A nanobody against an actinomycete ankyrin repeat protein

The target was an ankyrin repeat domain-containing protein from Actinomycetes, possibly a single domain of it: MENTWTPAHQAVEDEDAKTLARLLANGVDPDEVCHNMTLLTHAIDMEGDGALQSGSPLSVHTTAVLLAFGADPQLADPGGHTPLDLALSYGHNLATRLLQQHINAEDAPTQARG

The starting binder was this nanobody, numbered sequentially along its chain: QVQLQESGGGLVQPGGSLRLSCAASGRTSSTDSSSWFRQAPGKEREFVAVARPGNIPSFYADSVQGRFTVSRDDAKNTVYLQMNSLKPEDTAVYYCAIGKGFSPYSPYDYWGQGTQVTVSS

In silico complex, binder last:
Amino acid sequence: MENTWTPAHQAVEDEDAKTLARLLANGVDPDEVCHNMTLLTHAIDMEGDGALQSGSPLSVHTTAVLLAFGADPQLADPGGHTPLDLALSYGHNLATRLLQQHINAEDAPTQARG
Amino acid sequence: QVQLQESGGGLVQPGGSLRLSCAASGRTSSTDSSSWFRQAPGKEREFVAVARPGNIPSFYADSVQGRFTVSRDDAKNTVYLQMNSLKPEDTAVYYCAIGKGFSPYSPYDYWGQGTQVTVSS
């Protein structure tokens, strides 16, 4: 099987937040899909699985970069799994909190009008 | 050492269903993922589905999303692939694999010998 991630998805796979930020700043779609993963669901999977396999504390770096560049925190992957669903499944509390803050910020003007 | 044995393949008409099983013998880890791959003649092996540990959602290739379901029975050390709405394009040898990967493209440590699925009128 040939593994052909796009450059942004490869940066997520490598947990390389610097390269990811550079690519996003140069115009890569923060909601890019590769192999049925959005960048954000890929990042949460990488962070969650890395902690599960190593027992190390959870990282939120690539997730945070994606959200900062406008990734939709509610966009499900093609399989219907939202970033929040995945973060909760892994017990990835930092990602859960960060996602919720961005969701609340997106909804605030609408709810304030109501 | 882990050995994997697939079963449940066969000949089925388009629109039909099959359920594949993959029984693992030997020691596996509770953090292992169990995956299905397939290879049609003259094509590269491709990812089909992965059952991930715990409550982490299963993940599917685009071509099978909505038609195939992967599941695990940890008590039997077995993973299943329920294949519904089968198409001629699903004809392939189906392999199961077990390893530490979370994604369809992670390396897997152990592979089965495969079971043939043929979808034909």
């Amino acid at each position: 099987m040939e593994n052909t991630w796009t450059p942004a998805h490869q940066a997520v796979e490598d947990e390389d937040a610097k390269t990811l930020a550079r690519l996003l700043a140069n115009g890569v779609d923060p909601d890019e899909v590769c192999h049925n993963m959005t960048l954000l669901t890929h990042a949460i999977d990488m962070e969650g699985d890395g902690a599960l396999q190593s027992g190390s504390p959870l990282s939120v770096h690539t997730t945070a970069v994606l959200l900062a560049f406008g990734a939709d925190p509610q966009l499900a992957d093609p399989g219907g799994h939202t970033p929040l669903d995945l973060a909760l499944s892994y017990g990835h509390n930092l990602a859960t909190r960060l996602l919720q803050q961005h969701i609340n910020a997106e909804d605030a003007p609408t709810q304030a009008r109501g | 050492q882990v050995q994997l044995q697939e079963s449940g393949g066969g000949l089925v008409q388009p629109g039909g269903s099959l359920r594949l099983s993959c029984a693992a013998s030997g020691r596996t880890s509770s953090t292992d993922s169990s995956s299905w791959f397939r290879q049609a003649p003259g094509k590269e092996r491709e990812f089909v589905a992965v059952a991930r540990p715990g409550n982490i959602p299963s993940f599917y290739a685009d071509s099978v999303q909505g038609r195939f379901t992967v599941s695990r029975d940890d008590a039997k050390n077995t993973v299943y692939l329920q294949m519904n709405s089968l198409k001629p394009e699903d004809t392939a040898v189906y392999y199961c694999a077990i390893g530490k990967g979370f994604s369809p493209y992670s390396p897997y440590d152990y592979w089965g010998q495969g079971t043939q699925v043929t979808v034909s009128s």

The site spanned helices and loops of the target. From the binder's CDR2, R52 formed a salt bridge with target D45, while I56, P57 and F59 rested on target Y90, H81/L86 and N36/M37, respectively. From CDR3, F102 lay against target D45, M46 and D49, and Y105 against the N-terminal residues and H35. None of these binders was made or tested; all structures and binding effects were computed. Each variant was built on the best design so far, which we will call the template.

Predicted affinity following F59->H/Y105->R was about the same as the starting design's. Binder H59 still touched target N36 and M37 and added a hydrogen bond to the H35 backbone. R105 gave up the tyrosine's contacts with target M1, N3, W5 and H35 for a hydrogen bond to Q10, and binder R52 gained a salt bridge to target D49. Gains and losses may have cancelled, and the template stayed.

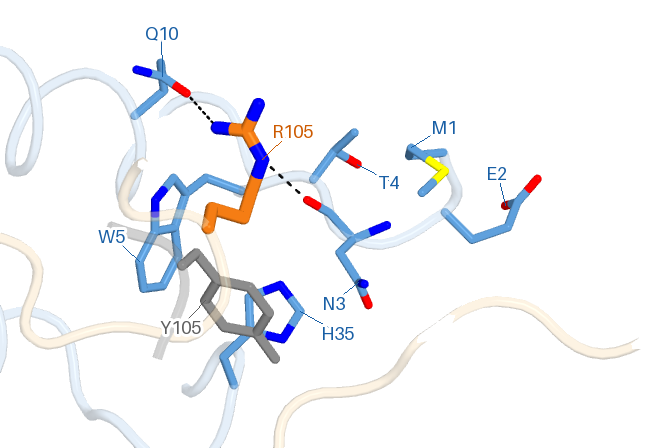
Y105->R near target W5, Q10 and H35, with the old side chain in gray, the new one in orange and target residues in blue. Here and below, any dashes link polar atoms that lie close in one sampled model; the text follows the consensus of the predictions, so the two can differ.

Next came I56->F/Y105->N, and binding dropped sharply, per the model. No reliable pose emerged. A bulkier residue against target Y90 may have fitted badly, or the small asparagine may have left W5 and H35 uncovered.

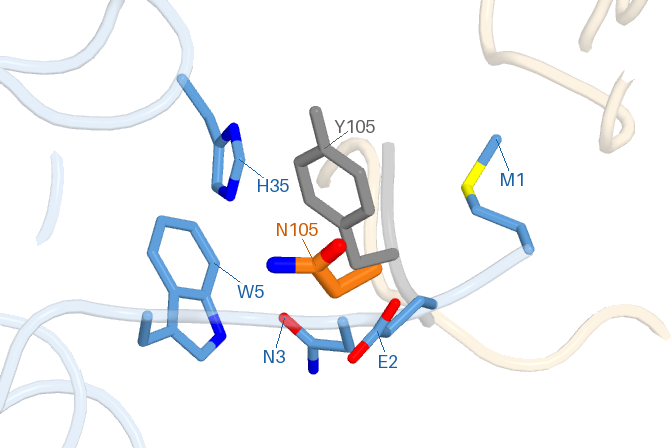
Y105->N, laid onto the earlier design's pose, near target N3, W5 and H35.

With S103->H/Y105->W, predicted binding improved. Binder S103 had only grazed target W5, whereas histidine reached E13 and hydrogen-bonded to it, a natural pairing of donor and carboxylate. W105 lost the hydrogen bond to target H35 but laid its broad ring against N3, W5 and H35. Either replacement could have contributed, and both entered the template.

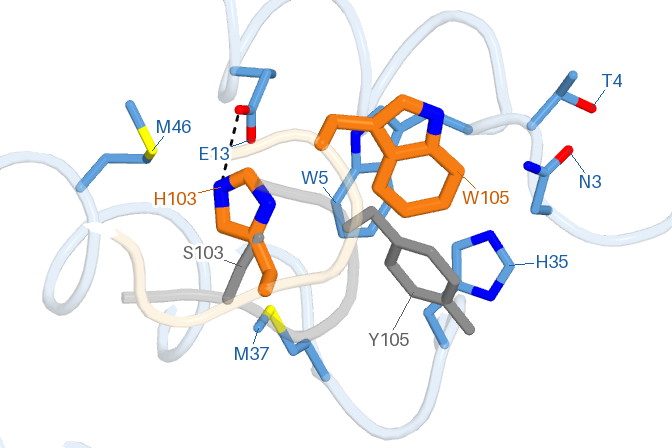
S103->H/Y105->W among target N3, W5, E13 and H35.

For this binder, N55->T/F59->Y was computed to be roughly binding-neutral. Position 55 only brushed target S89 with either residue. Y59 kept the contacts with target N36 and M37 and, like histidine earlier, hydrogen-bonded to the H35 backbone. That bond brought no evident gain, and neither replacement was kept.

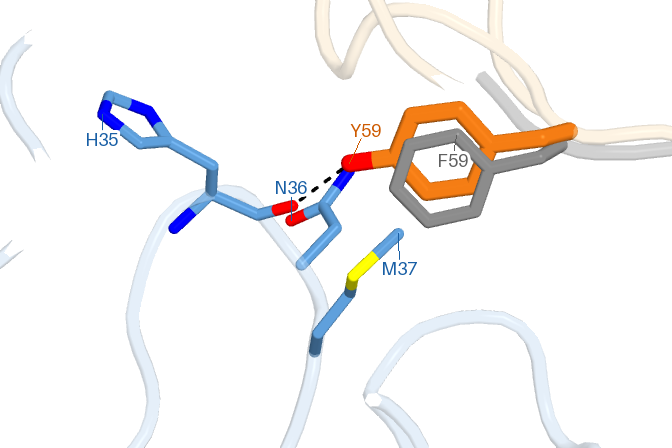
F59->Y beside target H35, N36 and M37.

Modelled affinity following R52->Y/N55->T fell far below the template's, and the complex could not be placed with confidence. Since T55 had just been tolerated, suspicion fell on position 52, where tyrosine could not supply the positive charge that had paired with target D45.

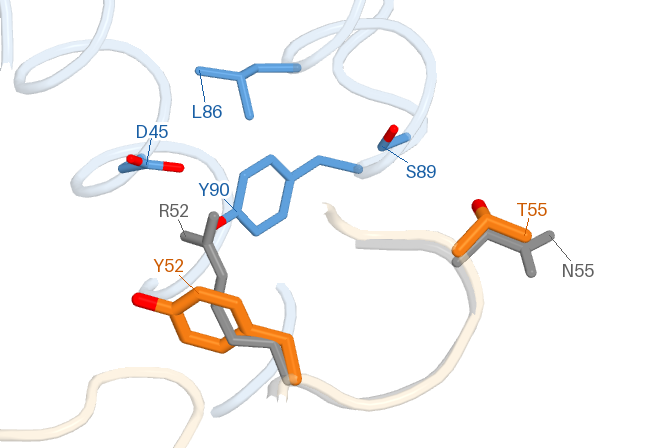
R52->Y/N55->T, laid onto the earlier design's pose, near target D45, S89 and Y90.

When R52->E/P57->V was tried, predicted binding dropped steeply, again without a dependable pose. Glutamate would have faced target D45 with a like charge, while valine removed the rigid proline ring resting on target H81 and L86. Either could have been costly.

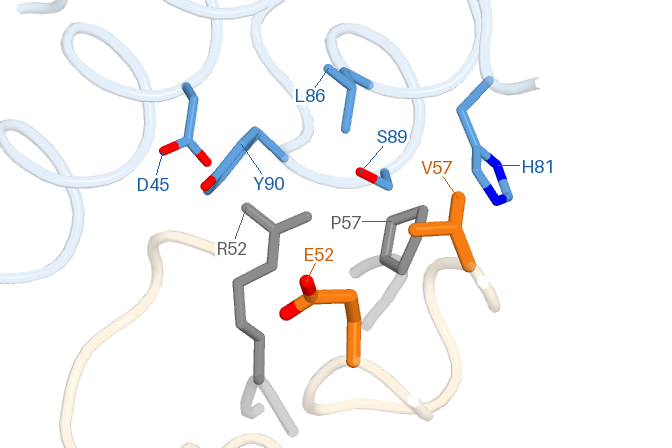
R52->E/P57->V near target D45, H81 and L86.

With F102->Y/H103->L, computed binding weakened greatly, and the pose became uncertain. Leucine could not reproduce the histidine's hydrogen bond to target E13. Tyrosine added a hydroxyl to a ring already lying against target M37, D45, M46 and D49, perhaps with no room for it.

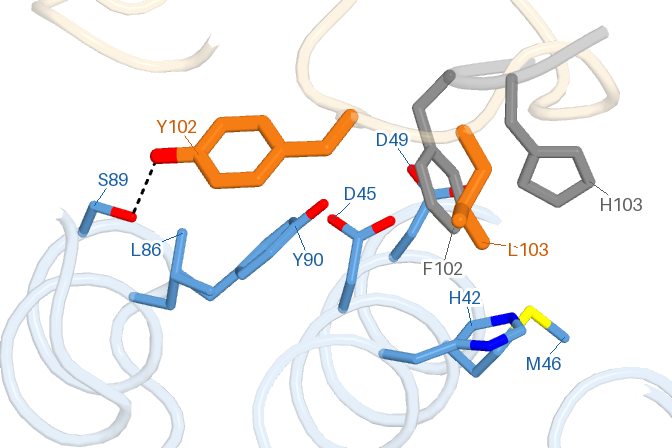
F102->Y/H103->L near target D45, M46 and D49.

The pair I56->V/P57->W was predicted to hinder binding severely and gave no trustworthy structure. Valine shortened the side chain covering target S89 and Y90, and tryptophan put a large ring where proline had met H81 and L86. A poorer fit to this patch seemed likely.

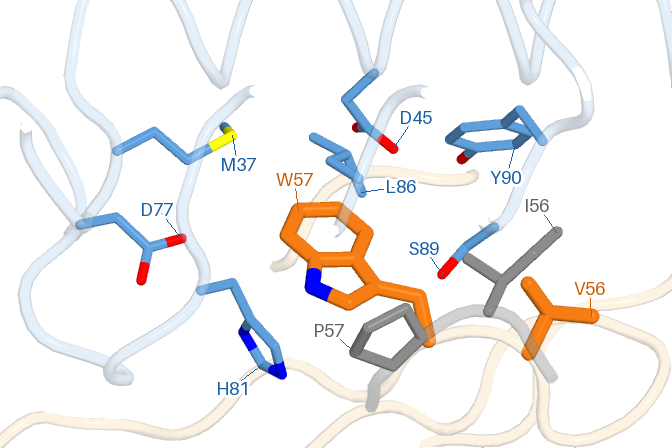
I56->V/P57->W near target H81, L86, S89 and Y90.

Predicted affinity following I56->T/F59->L decreased drastically, with no convincing pose. Threonine offered target Y90 a smaller, more polar partner. Leucine removed the flat ring that phenylalanine, histidine and tyrosine had all presented to target N36 and M37. The two effects could not be separated.

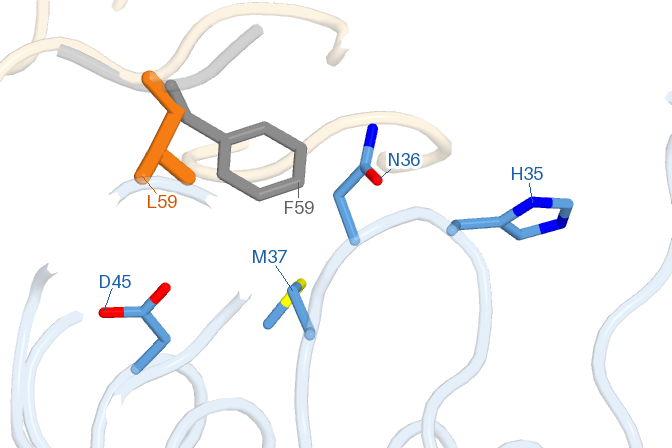
F59->L beside target H35, N36 and M37.

The single replacement P53->R was tried, and binding dropped, per the model. The binder's proline had leaned on target L52, but arginine hardly reached it, and binder T31 lost its own contact with L52. A long, charged side chain apparently suited this nonpolar spot less well than a compact ring.

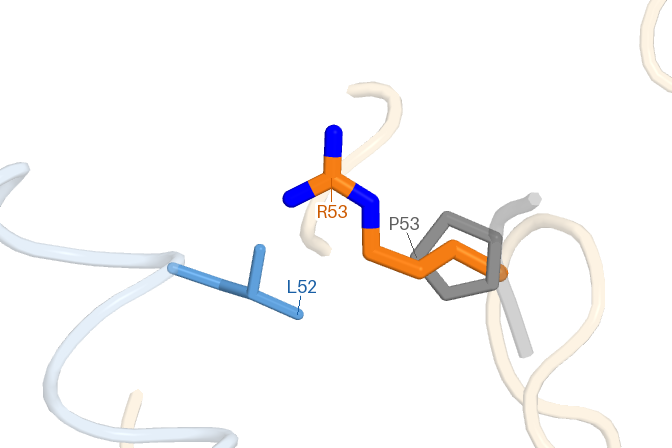
P53->R beside target L52.

With G101->S/F102->L, modelled binding improved. The binder's glycine had made no lasting contact, but serine hydrogen-bonded to target D49. L102 left the phenylalanine's place for target Y90 and bonded to D49 through its backbone. Binder H103 now touched target M46 and D49 and added a hydrogen bond to D45. The smaller leucine may have let the loop settle against these carboxylates, outweighing the contacts that binder T31 lost with target L52 and Q53. This variant became the template.

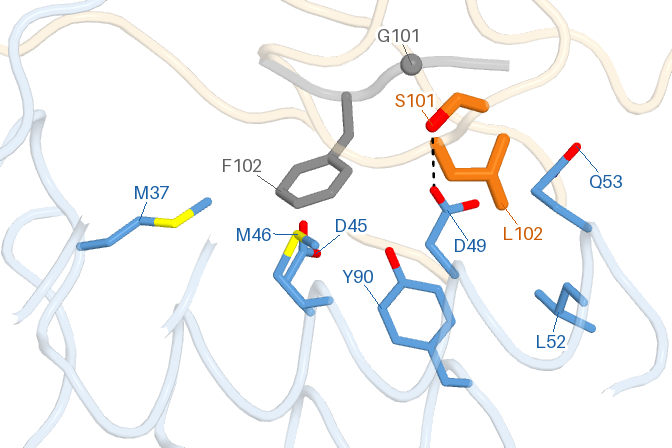
G101->S/F102->L among target D45, M46, D49 and Y90.

For this binder, H103->S/W105->F was expected to hinder binding heavily. Serine still hydrogen-bonded to target E13 but lost the histidine's contacts with M37, D45, M46 and D49. Phenylalanine held target W5 and H35 but not M37. Binder S101 also let go of target D49. Although L102 picked up contacts with target D49 and L52, the smaller residues seemed to unravel much of the loop's network.

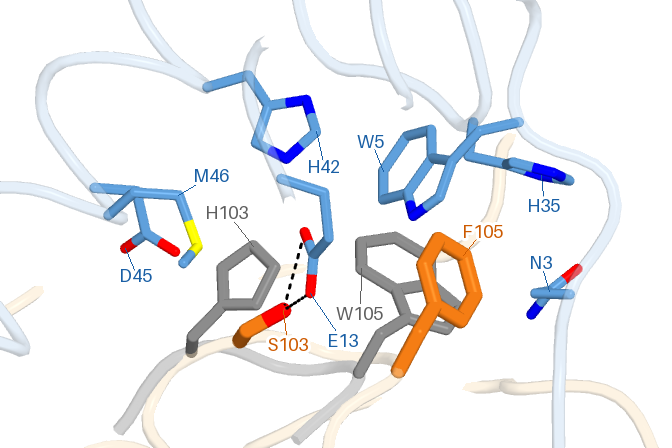
H103->S/W105->F among target W5, E13, H35, D45 and M46.

Computed affinity following R52->N/L102->Y was far lower than the template's, and no credible pose was found. Neutral asparagine could not form the salt bridge to target D45, and tyrosine may have crowded the leucine's place beside Y90. Like the earlier replacements of R52, this one had a companion, so the arginine's importance remained an inference.

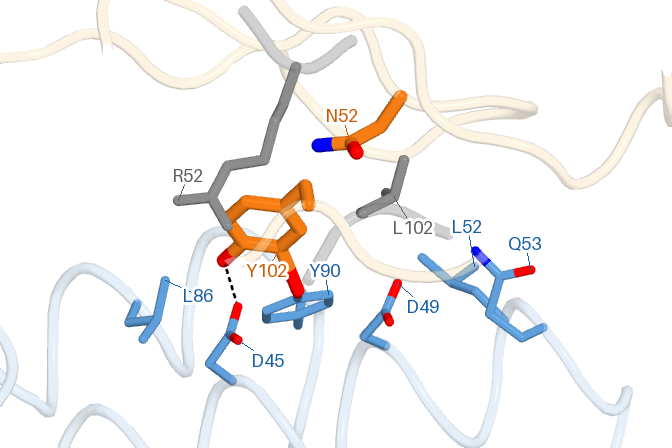
R52->N/L102->Y near target D45, D49 and Y90.

Then I56->L/S101->N was tried, and predicted binding plunged. Leucine still lay on target S89 and Y90, but asparagine only skimmed D49 and Q53, losing the serine's hydrogen bond. That was the visible loss, though the original glycine had managed without this bond, so asparagine's bulk or leucine's different branching may also have mattered.

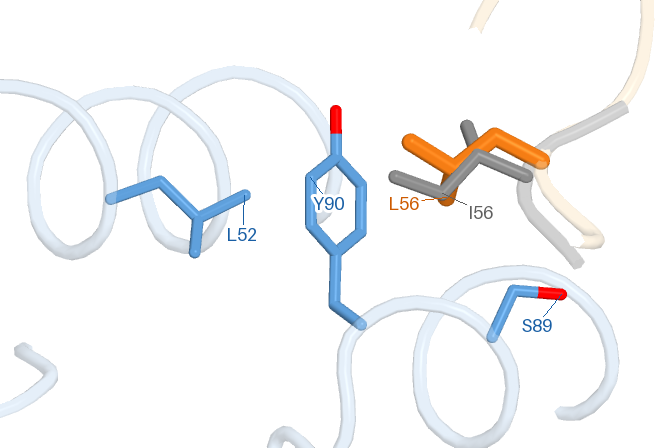
I56->L beside target L52, S89 and Y90.

With K100->R/W105->G, binding weakened in the prediction. Arginine kept the backbone hydrogen bond to target Q53 and added some packing there. Glycine abandoned the tryptophan's contacts with target W5, H35 and M37, leaving only a glancing approach to W5 and E13. The missing ring was the likelier cause.

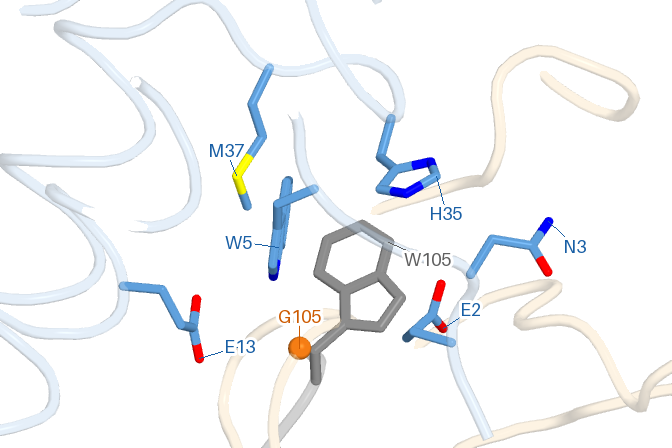
W105->G near target W5, E13, H35 and M37.

The combination I56->L/P104->I was modelled as a major hindrance to binding and yielded no settled pose. Binder P104 had rested on target M37 and probably helped hold CDR3 in shape. However, L56 had also appeared in an earlier steep decline, so the proline's loss could not take all the blame.

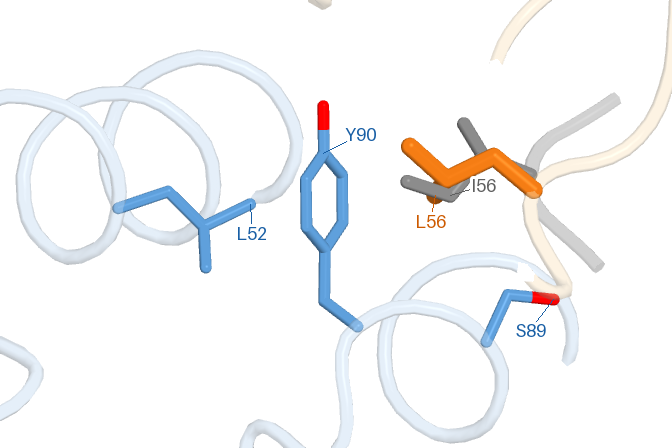
I56->L near target L52, S89 and Y90.

Predicted affinity following Y108->R increased over the template's. Neither tyrosine nor arginine at this CDR3 position made a persistent target contact, although binder R52 gained a hydrogen bond to target Y90. The contacts did not explain how the replacement acted; attraction to the acidic target or a shift in the loop were possibilities. It was kept.

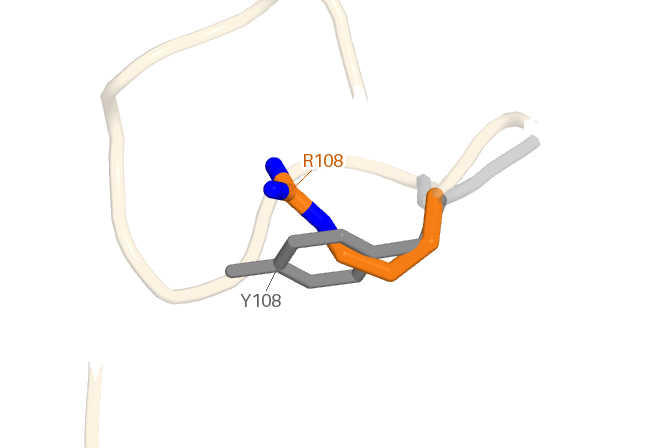
Y108->R, with no target residue close enough to be drawn.

The best design therefore carried G101->S/F102->L/S103->H/Y105->W/Y108->R, all in CDR3. It had a confidently modelled interface and was predicted to bind far better than the starting nanobody: QVQLQESGGGLVQPGGSLRLSCAASGRTSSTDSSSWFRQAPGKEREFVAVARPGNIPSFYADSVQGRFTVSRDDAKNTVYLQMNSLKPEDTAVYYCAIGKSLHPWSPRDYWGQGTQVTVSS

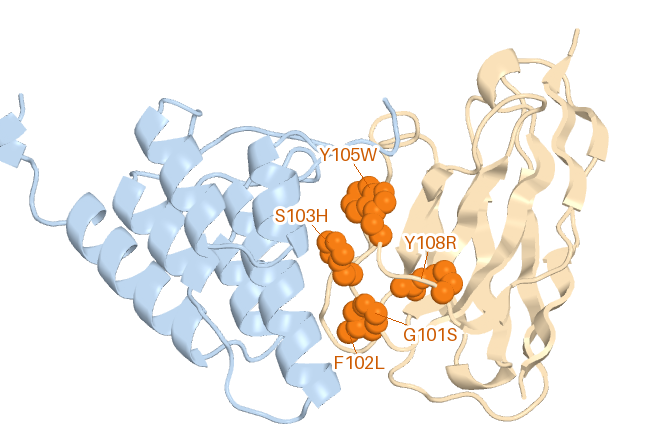
The whole final complex, with the target in pale blue, the binder in pale orange and the side chains that differ from the start as orange spheres.

So what did this target want? The predictions favored a binder that met its acidic residues with positive charge and hydrogen-bond donors: R52 at target D45, a small S101 at D49, and H103 between E13 and D45. Around them they favored close nonpolar packing, with L102 and I56 on target Y90, P57 on H81 and L86, P53 by L52, P104 on M37, a ring at 59 against N36 and M37, and W105 across W5, H35 and M37. Arginine was also preferred to tyrosine at 108, away from direct contact.

The predictions argued against removing the charge at binder position 52, replacing I56 or those prolines, putting tyrosine at 102 or asparagine at 101, and shrinking H103 or W105. Most of these warnings came from paired replacements, so they were firmer for the pairs than for any one residue.